Client: The target is a response regulatory domain-containing protein from Fibrobacterota: MATILIIDDDEQFNLMMKTALEVKGYEVETASNGREAKTLYQNKKYDVIVTDIIMPDVDGYEVILDLRRMGMSDRTIAVSAGGRTAADDYLLTAKHFDVAVTFNKPIDIQQFREKVEEIIKSHQ

The starting nanobody, numbered sequentially, is: QVQLVETGGGLVQPGGSLRLSCTASGFTFSRYSMTWYRQAPGKQRELVAVITSSGSMTNYTDSVRGRFTISRDNTKNMVYLQMNSLKPEDTAVYYCNVIALQSWGQGTQVTVSS

Predicted structure:
């Protein structure tokens, strides 16, 4: 059973994404900030980690860099909302840190689930 | 109120050096990662460097790796960009940024020209 961690300070987003993935049979955990997330991913290996970039305190760049140090970049999905140009800047930055894929919010749930499945299968 | 003020830009010859500074106020500086971005005329703003809240990890875009160094002083609420071996393609307005607060400075102009 594949395990997924979703990191976003938007609780409604977390719930939406958790629900969408659980119906596909994944075990899904959520964190509302990078500090909480760090405790989780340091103590458990997740098959996919999804992180928002714009978060208070420990932001998504800190999470992404931490996961890269742990060899987890190819299991990392970065998501971002923002202004037209700001969102592009942040996701391009995440790509420089070798994340597996990036998504702009609002998320196309079908495409997102396909990418999650793709990442999981590539590591089987 | 979050404020970021960049200083240290200027005109420099190719091969020269500049040190940019960004003074931060209005938030708990030591809890946030800091980034430098740059924007050349007619181009999209691009990442230059990032430093984690404690300074323990840094990363750079490939075009500046080995030439630029990001650092921070959490006791002074400052982030720095030491820019060595400057090239004409480094010419841009440089911005300091706190991504988690979506806050940007007004920028400082760096011009590398003979």
């Amino acid at each position: 059973m594949a395990t997924i961690l979703i990191i976003d300070d938007d609780e409604q987003f977390n719930l939406m994404m958790k629900t969408a993935l659980e119906v596909k049979g994944y075990e899904v955990e959520t964190a509302s900030n990078g500090r909480e997330a760090k405790t989780l991913y340091q103590n458990k290996k997740y098959d996919v980690i999804v992180t928002d970039i714009i978060m208070p305190d420990v932001d998504g760049y800190e999470v992404i860099l931490d996961l890269r140090r742990m060899g987890m970049s190819d299991r990392t999905i970065a998501v971002s909302a923002g202004g037209r140009t700001a969102a592009d800047d942040y996701l391009l930055t995440a790509k420089h840190f070798d994340v597996a894929v990036t998504f702009n919010k609002p998320i196309d749930i079908q495409q997102f689930r396909e990418k999650v499945e793709e990442i999981i299968k590539s590591h089987q | 109120q979050v404020q970021l003020v960049e200083t240290g830009g200027g005109l420099v010859q190719p091969g020269g050096s500049l040190r940019l500074s960004c003074t931060a106020s209005g938030f708990t500086f030591s809890r946030y990662s800091m980034t430098w971005y740059r924007q050349a005329p007619g181009k999209q703003r691009e990442l230059v460097a990032v430093i984690t809240s404690s300074g323990s990890m840094t990363n750079y875009t490939d075009s500046v790796r080995g030439r630029f160094t990001i650092s921070r002083d959490n006791t002074k609420n400052m982030v720095y960009l030491q820019m060595n071996s400057l090239k004409p393609e480094d010419t841009a307005v440089y911005y300091c940024n706190v991504i988690a607060l979506q806050s940007w400075g007004q920028g400082t102009q760096v011009t590398v020209s003979s």

Consultant: All structures and outcomes here are computed, not measured.

Client: What does Gln102→Arg do? This CDR3 glutamine rests against the target's Ile54.

Consultant: Predicted binding is essentially unchanged. Arginine keeps that contact and adds none, so the starting design remains the current lead.

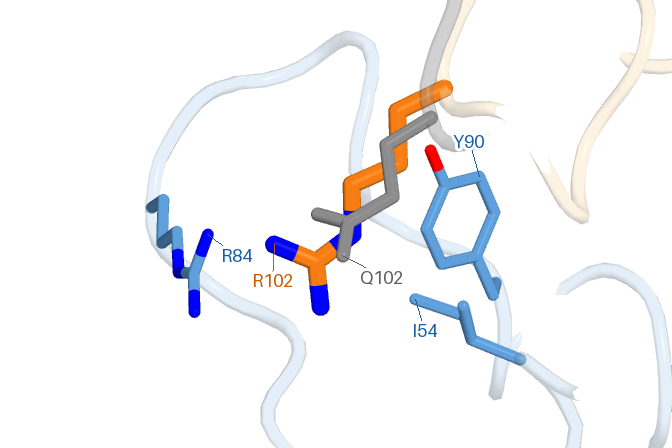
Gln102→Arg near the target's Ile54, Arg84 and Tyr90, with the old side chain gray, the new one orange and target residues blue. Throughout, dashed lines are the polar contacts of just the one model drawn; a bond that most other predictions lack is treated as absent in the text.

Client: And Gln102→Asp with Asn59→Pro? In CDR2, Asn59 meets the target's Leu65 and Phe97.

Consultant: Computed binding goes up, making this the current lead. Proline keeps those nonpolar neighbors, Asp102 adds a hydrogen bond to the target's Tyr90, and binder Arg45 gains a salt bridge to target Asp89. Either substitution could be responsible.

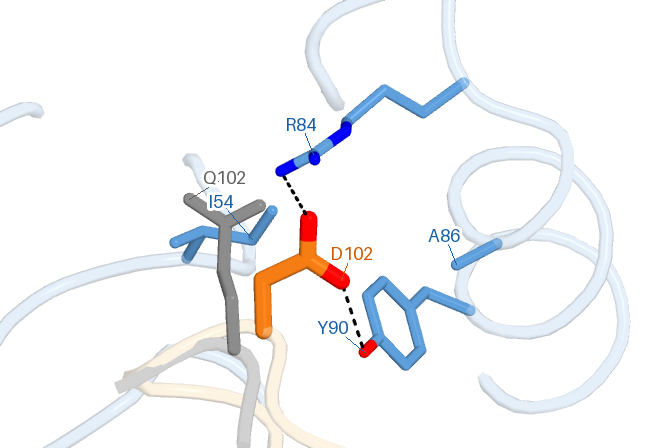
Gln102→Asp beside the target's Ile54, Arg84, Ala86 and Tyr90.

Client: What about Ile99→Trp in CDR3, where isoleucine contacts the target's Ile53, Asp59, Tyr61 and Tyr90?

Consultant: Predicted affinity is lower, and the model finds no reliable placement. The indole is probably too bulky for this space.

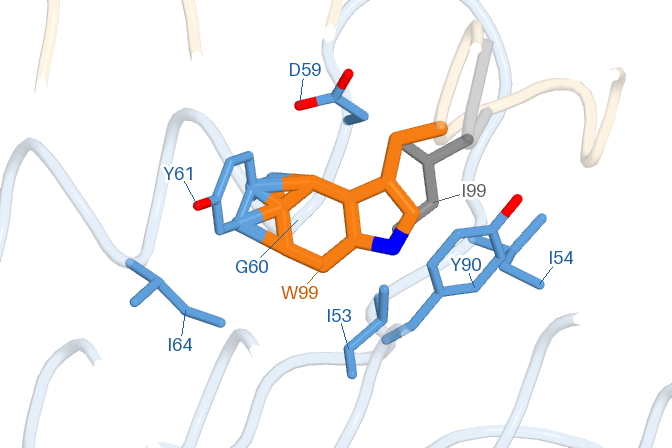
Ile99→Trp among the target's Ile53, Asp59, Tyr61 and Tyr90.

Client: Suppose we combine Thr35→Glu and Met57→Arg? Thr35 in CDR1 grazes the target's Tyr61, while Met57 in CDR2 lies against its Leu65 and Arg69.

Consultant: That variant is far less likely to bind, by the model, and its pose is uncertain. Burying glutamate or bringing arginine near the target's Arg69 could each be costly.

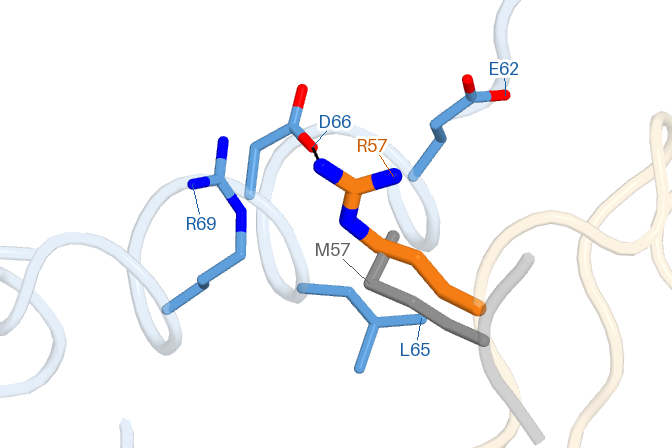
Met57→Arg near the target's Leu65, Asp66 and Arg69.

Client: How does Ser33→Asn fare? This CDR1 serine hydrogen-bonds to the target's Asp59 and Glu62.

Consultant: It is inferior by the score. Asparagine keeps those bonds, but binder Tyr32 and Thr52 lose packing contacts, perhaps because the larger side chain shifts its neighbors in this design.

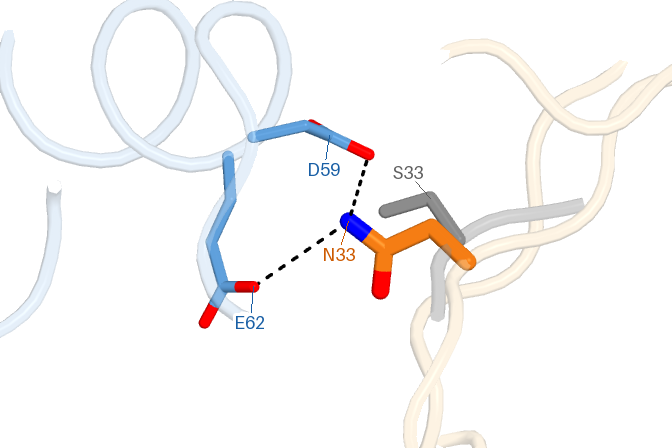
Ser33→Asn beside the target's Asp59 and Glu62.

Client: What of Tyr32→His with Thr52→Tyr? Tyr32 in CDR1 covers the target's Pro56 and Asp57, and Thr52 in CDR2 touches its Glu62.

Consultant: Computed binding goes down sharply, with no dependable pose. Histidine may cover less surface, or the new tyrosine may crowd the helix; the pair cannot separate these effects.

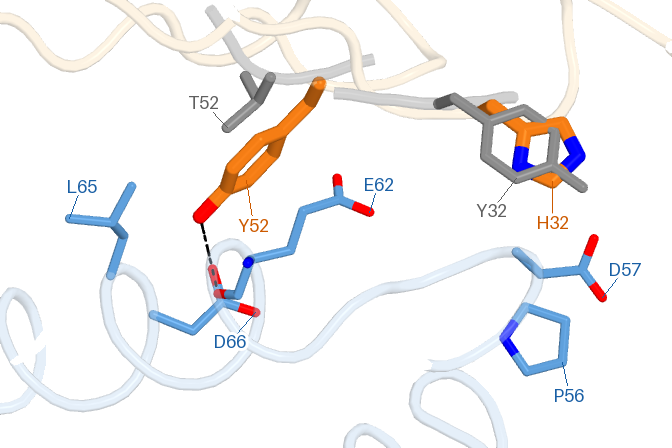
Tyr32→His and Thr52→Tyr near the target's Pro56, Asp57 and Glu62.

Client: And Ala100→Gly, at a CDR3 position touching the target's Asp59?

Consultant: Predicted binding is improved, and this becomes the current lead. Glycine only brushes the target's Ile54, Met55, Pro56 and Asp59, while binder Tyr32 gains a hydrogen bond to the backbone of target Asp57. Losing the methyl may let the loops settle together.

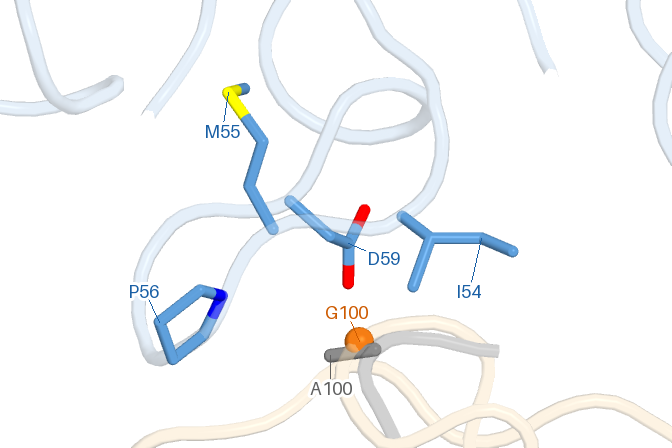
Ala100→Gly alongside the target's Ile54, Met55, Pro56 and Asp59.

Client: What happens with Ser33→Gly? The serine now hydrogen-bonds to the target's Asp59 and leans on Glu62.

Consultant: Predicted affinity is much lower, and the complex cannot be modelled with confidence. Glycine has no hydroxyl to offer the carboxylate, which likely removes an anchor.

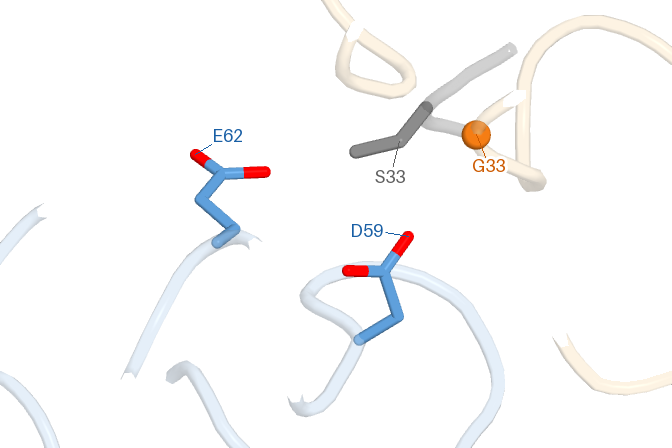
Ser33→Gly near the target's Asp59 and Glu62.

Client: How about Ile99→Val, against the target's Ile53, Asp59, Tyr61 and Tyr90?

Consultant: This variant is superior by the score and takes over as the current lead. Valine gives up the target's Ile53 but keeps the rest. Together with the tryptophan result, that suggests a tight space suited to a compact hydrophobic residue.

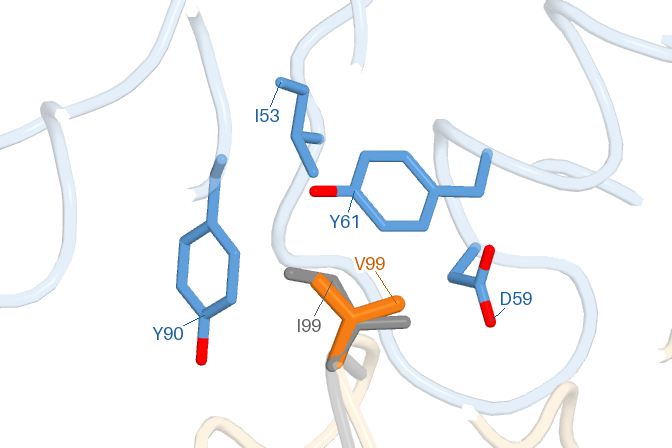
Ile99→Val among the target's Ile53, Asp59, Tyr61 and Tyr90.

Client: And Tyr32→Gln? The tyrosine lies over the target's Pro56 and Asp57, bonding to the latter's backbone.

Consultant: Predicted binding is reduced. Glutamine retains the hydrogen bond but loses the packing, and other contacts rearrange. The ring's broad face probably matters.

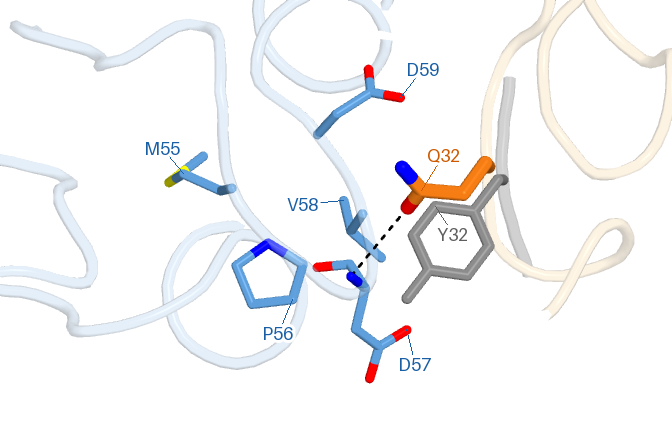
Tyr32→Gln beside the target's Pro56 and Asp57.

Client: What about Ser53→Asp plus Gly100→Thr? Ser53 in CDR2 hydrogen-bonds to the target's Glu62, and Gly100 skims its Ile54, Met55, Pro56 and Asp59.

Consultant: Computed binding goes down steeply, leaving no trustworthy pose. Aspartate could repel the target's Glu62, and threonine could crowd the loop, but neither can be blamed alone.

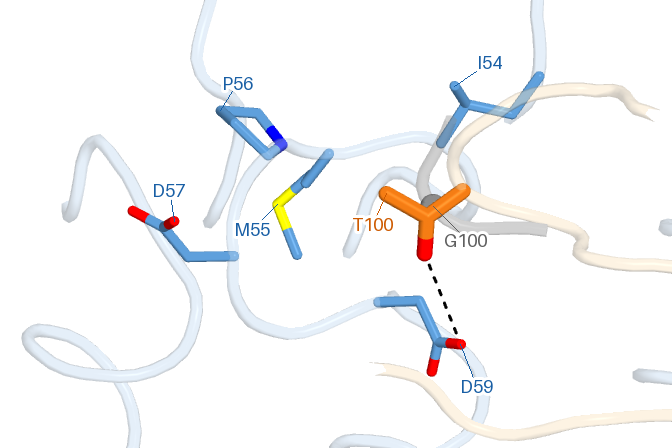
Gly100→Thr near the target's Ile54, Met55, Pro56 and Asp59.

Client: Does Ser54→Asp matter? This CDR2 serine has no consistent target contact.

Consultant: The variant is more likely to bind, by the model, and is now the current lead. Aspartate makes no lasting contact either. Binder Arg31 leaves the like-charged target Arg35 but also loses a salt bridge to target Asp57, so the contacts don't clearly explain the gain.

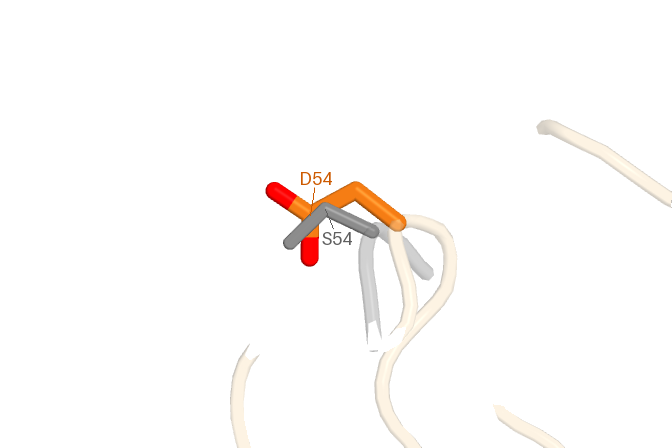
Ser54→Asp, with no target residue close enough to draw.

Client: And Asp102→Arg? The aspartate touches the target's Ile54 and hydrogen-bonds to its Tyr90 and Gly83 backbone.

Consultant: Predicted affinity is far lower. Arginine keeps only the Ile54 contact, and binder Arg45 loses its salt bridge. Arginine matches glutamine earlier, so the drop likely reflects losing aspartate's hydrogen bonds more than gaining a positive charge.

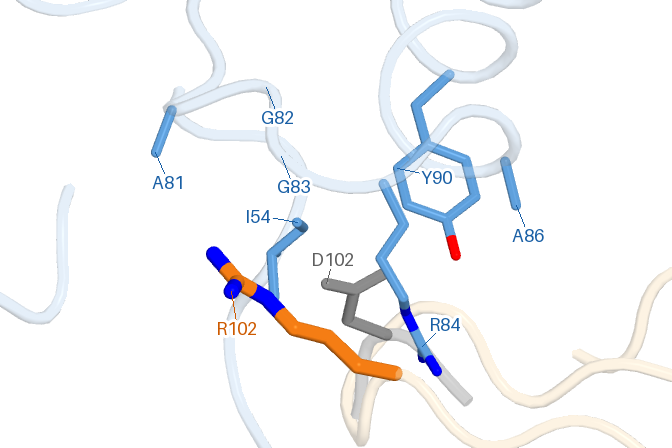
Asp102→Arg near the target's Ile54, Gly83, Arg84 and Tyr90.

Client: What does Ser33→Asn do in the current lead, where serine bonds to the target's Asp59 and touches Glu62?

Consultant: Predicted binding is about the same, so serine stays. Asparagine hydrogen-bonds to both acids, and this time binder Tyr32 and Thr52 keep their contacts. Its cost seems to depend on the surrounding design.

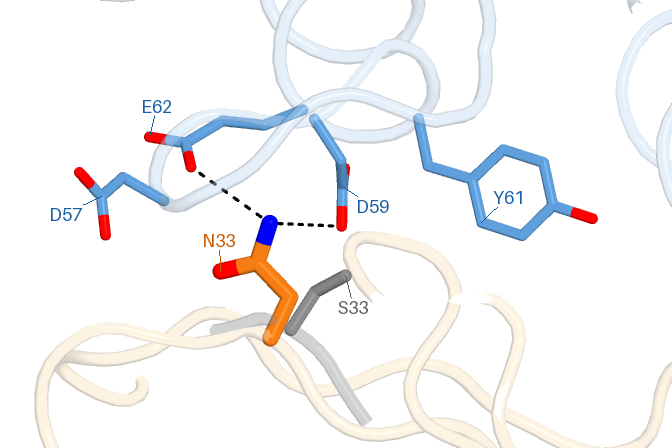
Ser33→Asn near the target's Asp57, Asp59, Tyr61 and Glu62.

Client: How does Asn97→Leu fare? This CDR3 asparagine hydrogen-bonds to the target's Tyr90.

Consultant: Computed binding holds level, and the current lead stands. Leucine nestles against that tyrosine instead, apparently an even trade for the hydrogen bond.

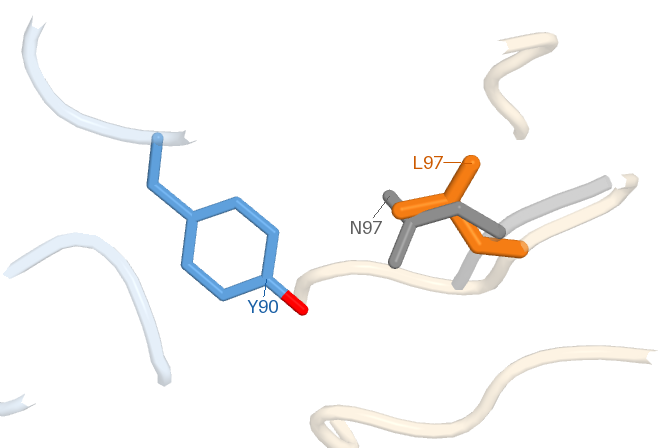
Asn97→Leu beside the target's Tyr90.

Client: And Ser33→Lys, replacing the serine that bonds to the target's Asp59 and touches Glu62?

Consultant: It is far inferior by the score, with no convincing pose. The charge looks complementary, but lysine is probably too long for the site.

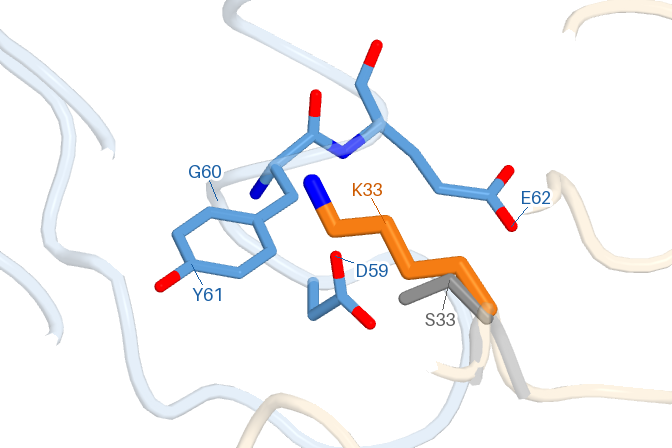
Ser33→Lys laid onto the earlier design's pose, near the target's Asp59, Tyr61 and Glu62.

Client: Which design is best overall?

Consultant: The one carrying Ser54→Asp, Asn59→Pro, Ile99→Val, Ala100→Gly and Gln102→Asp. Its predicted affinity is much higher than the start's, and its interface is confidently modelled: QVQLVETGGGLVQPGGSLRLSCTASGFTFSRYSMTWYRQAPGKQRELVAVITSDGSMTPYTDSVRGRFTISRDNTKNMVYLQMNSLKPEDTAVYYCNVVGLDSWGQGTQVTVSS

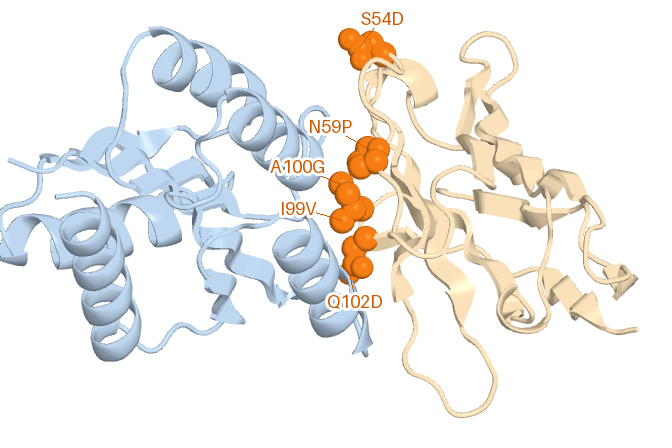
The whole final complex, target pale blue and binder pale orange, with side chains that differ from the start as orange spheres.

Client: What does this target want from a binder?

Consultant: The predictions favor small, neutral hydrogen-bond donors facing its Asp59 and Glu62, as binder Ser33 and Ser53 provide, and an aromatic ring at binder position 32 over its Pro56 and Asp57. In CDR3, they favor compact Val99 against the target's Tyr61 and Tyr90, glycine at 100, and Asp102 bonding to its Tyr90 and Gly83 backbone. Binder Asp54 is favored for unclear reasons.

In the model, binder Leu47, Val50, Met57 and Pro59 cover the helical patch around the target's Leu65 and Phe97. Framework Tyr37 bonds to target Tyr61 and Thr93, and framework Arg45 pairs with target Asp89, though no substitution probes these framework contacts.

The predictions argue against bulk at binder position 99, glycine or lysine at 33, glutamine at 32, and replacing Asp102 with arginine. Even beside the target's acids, fit appears to matter more than an opposite charge.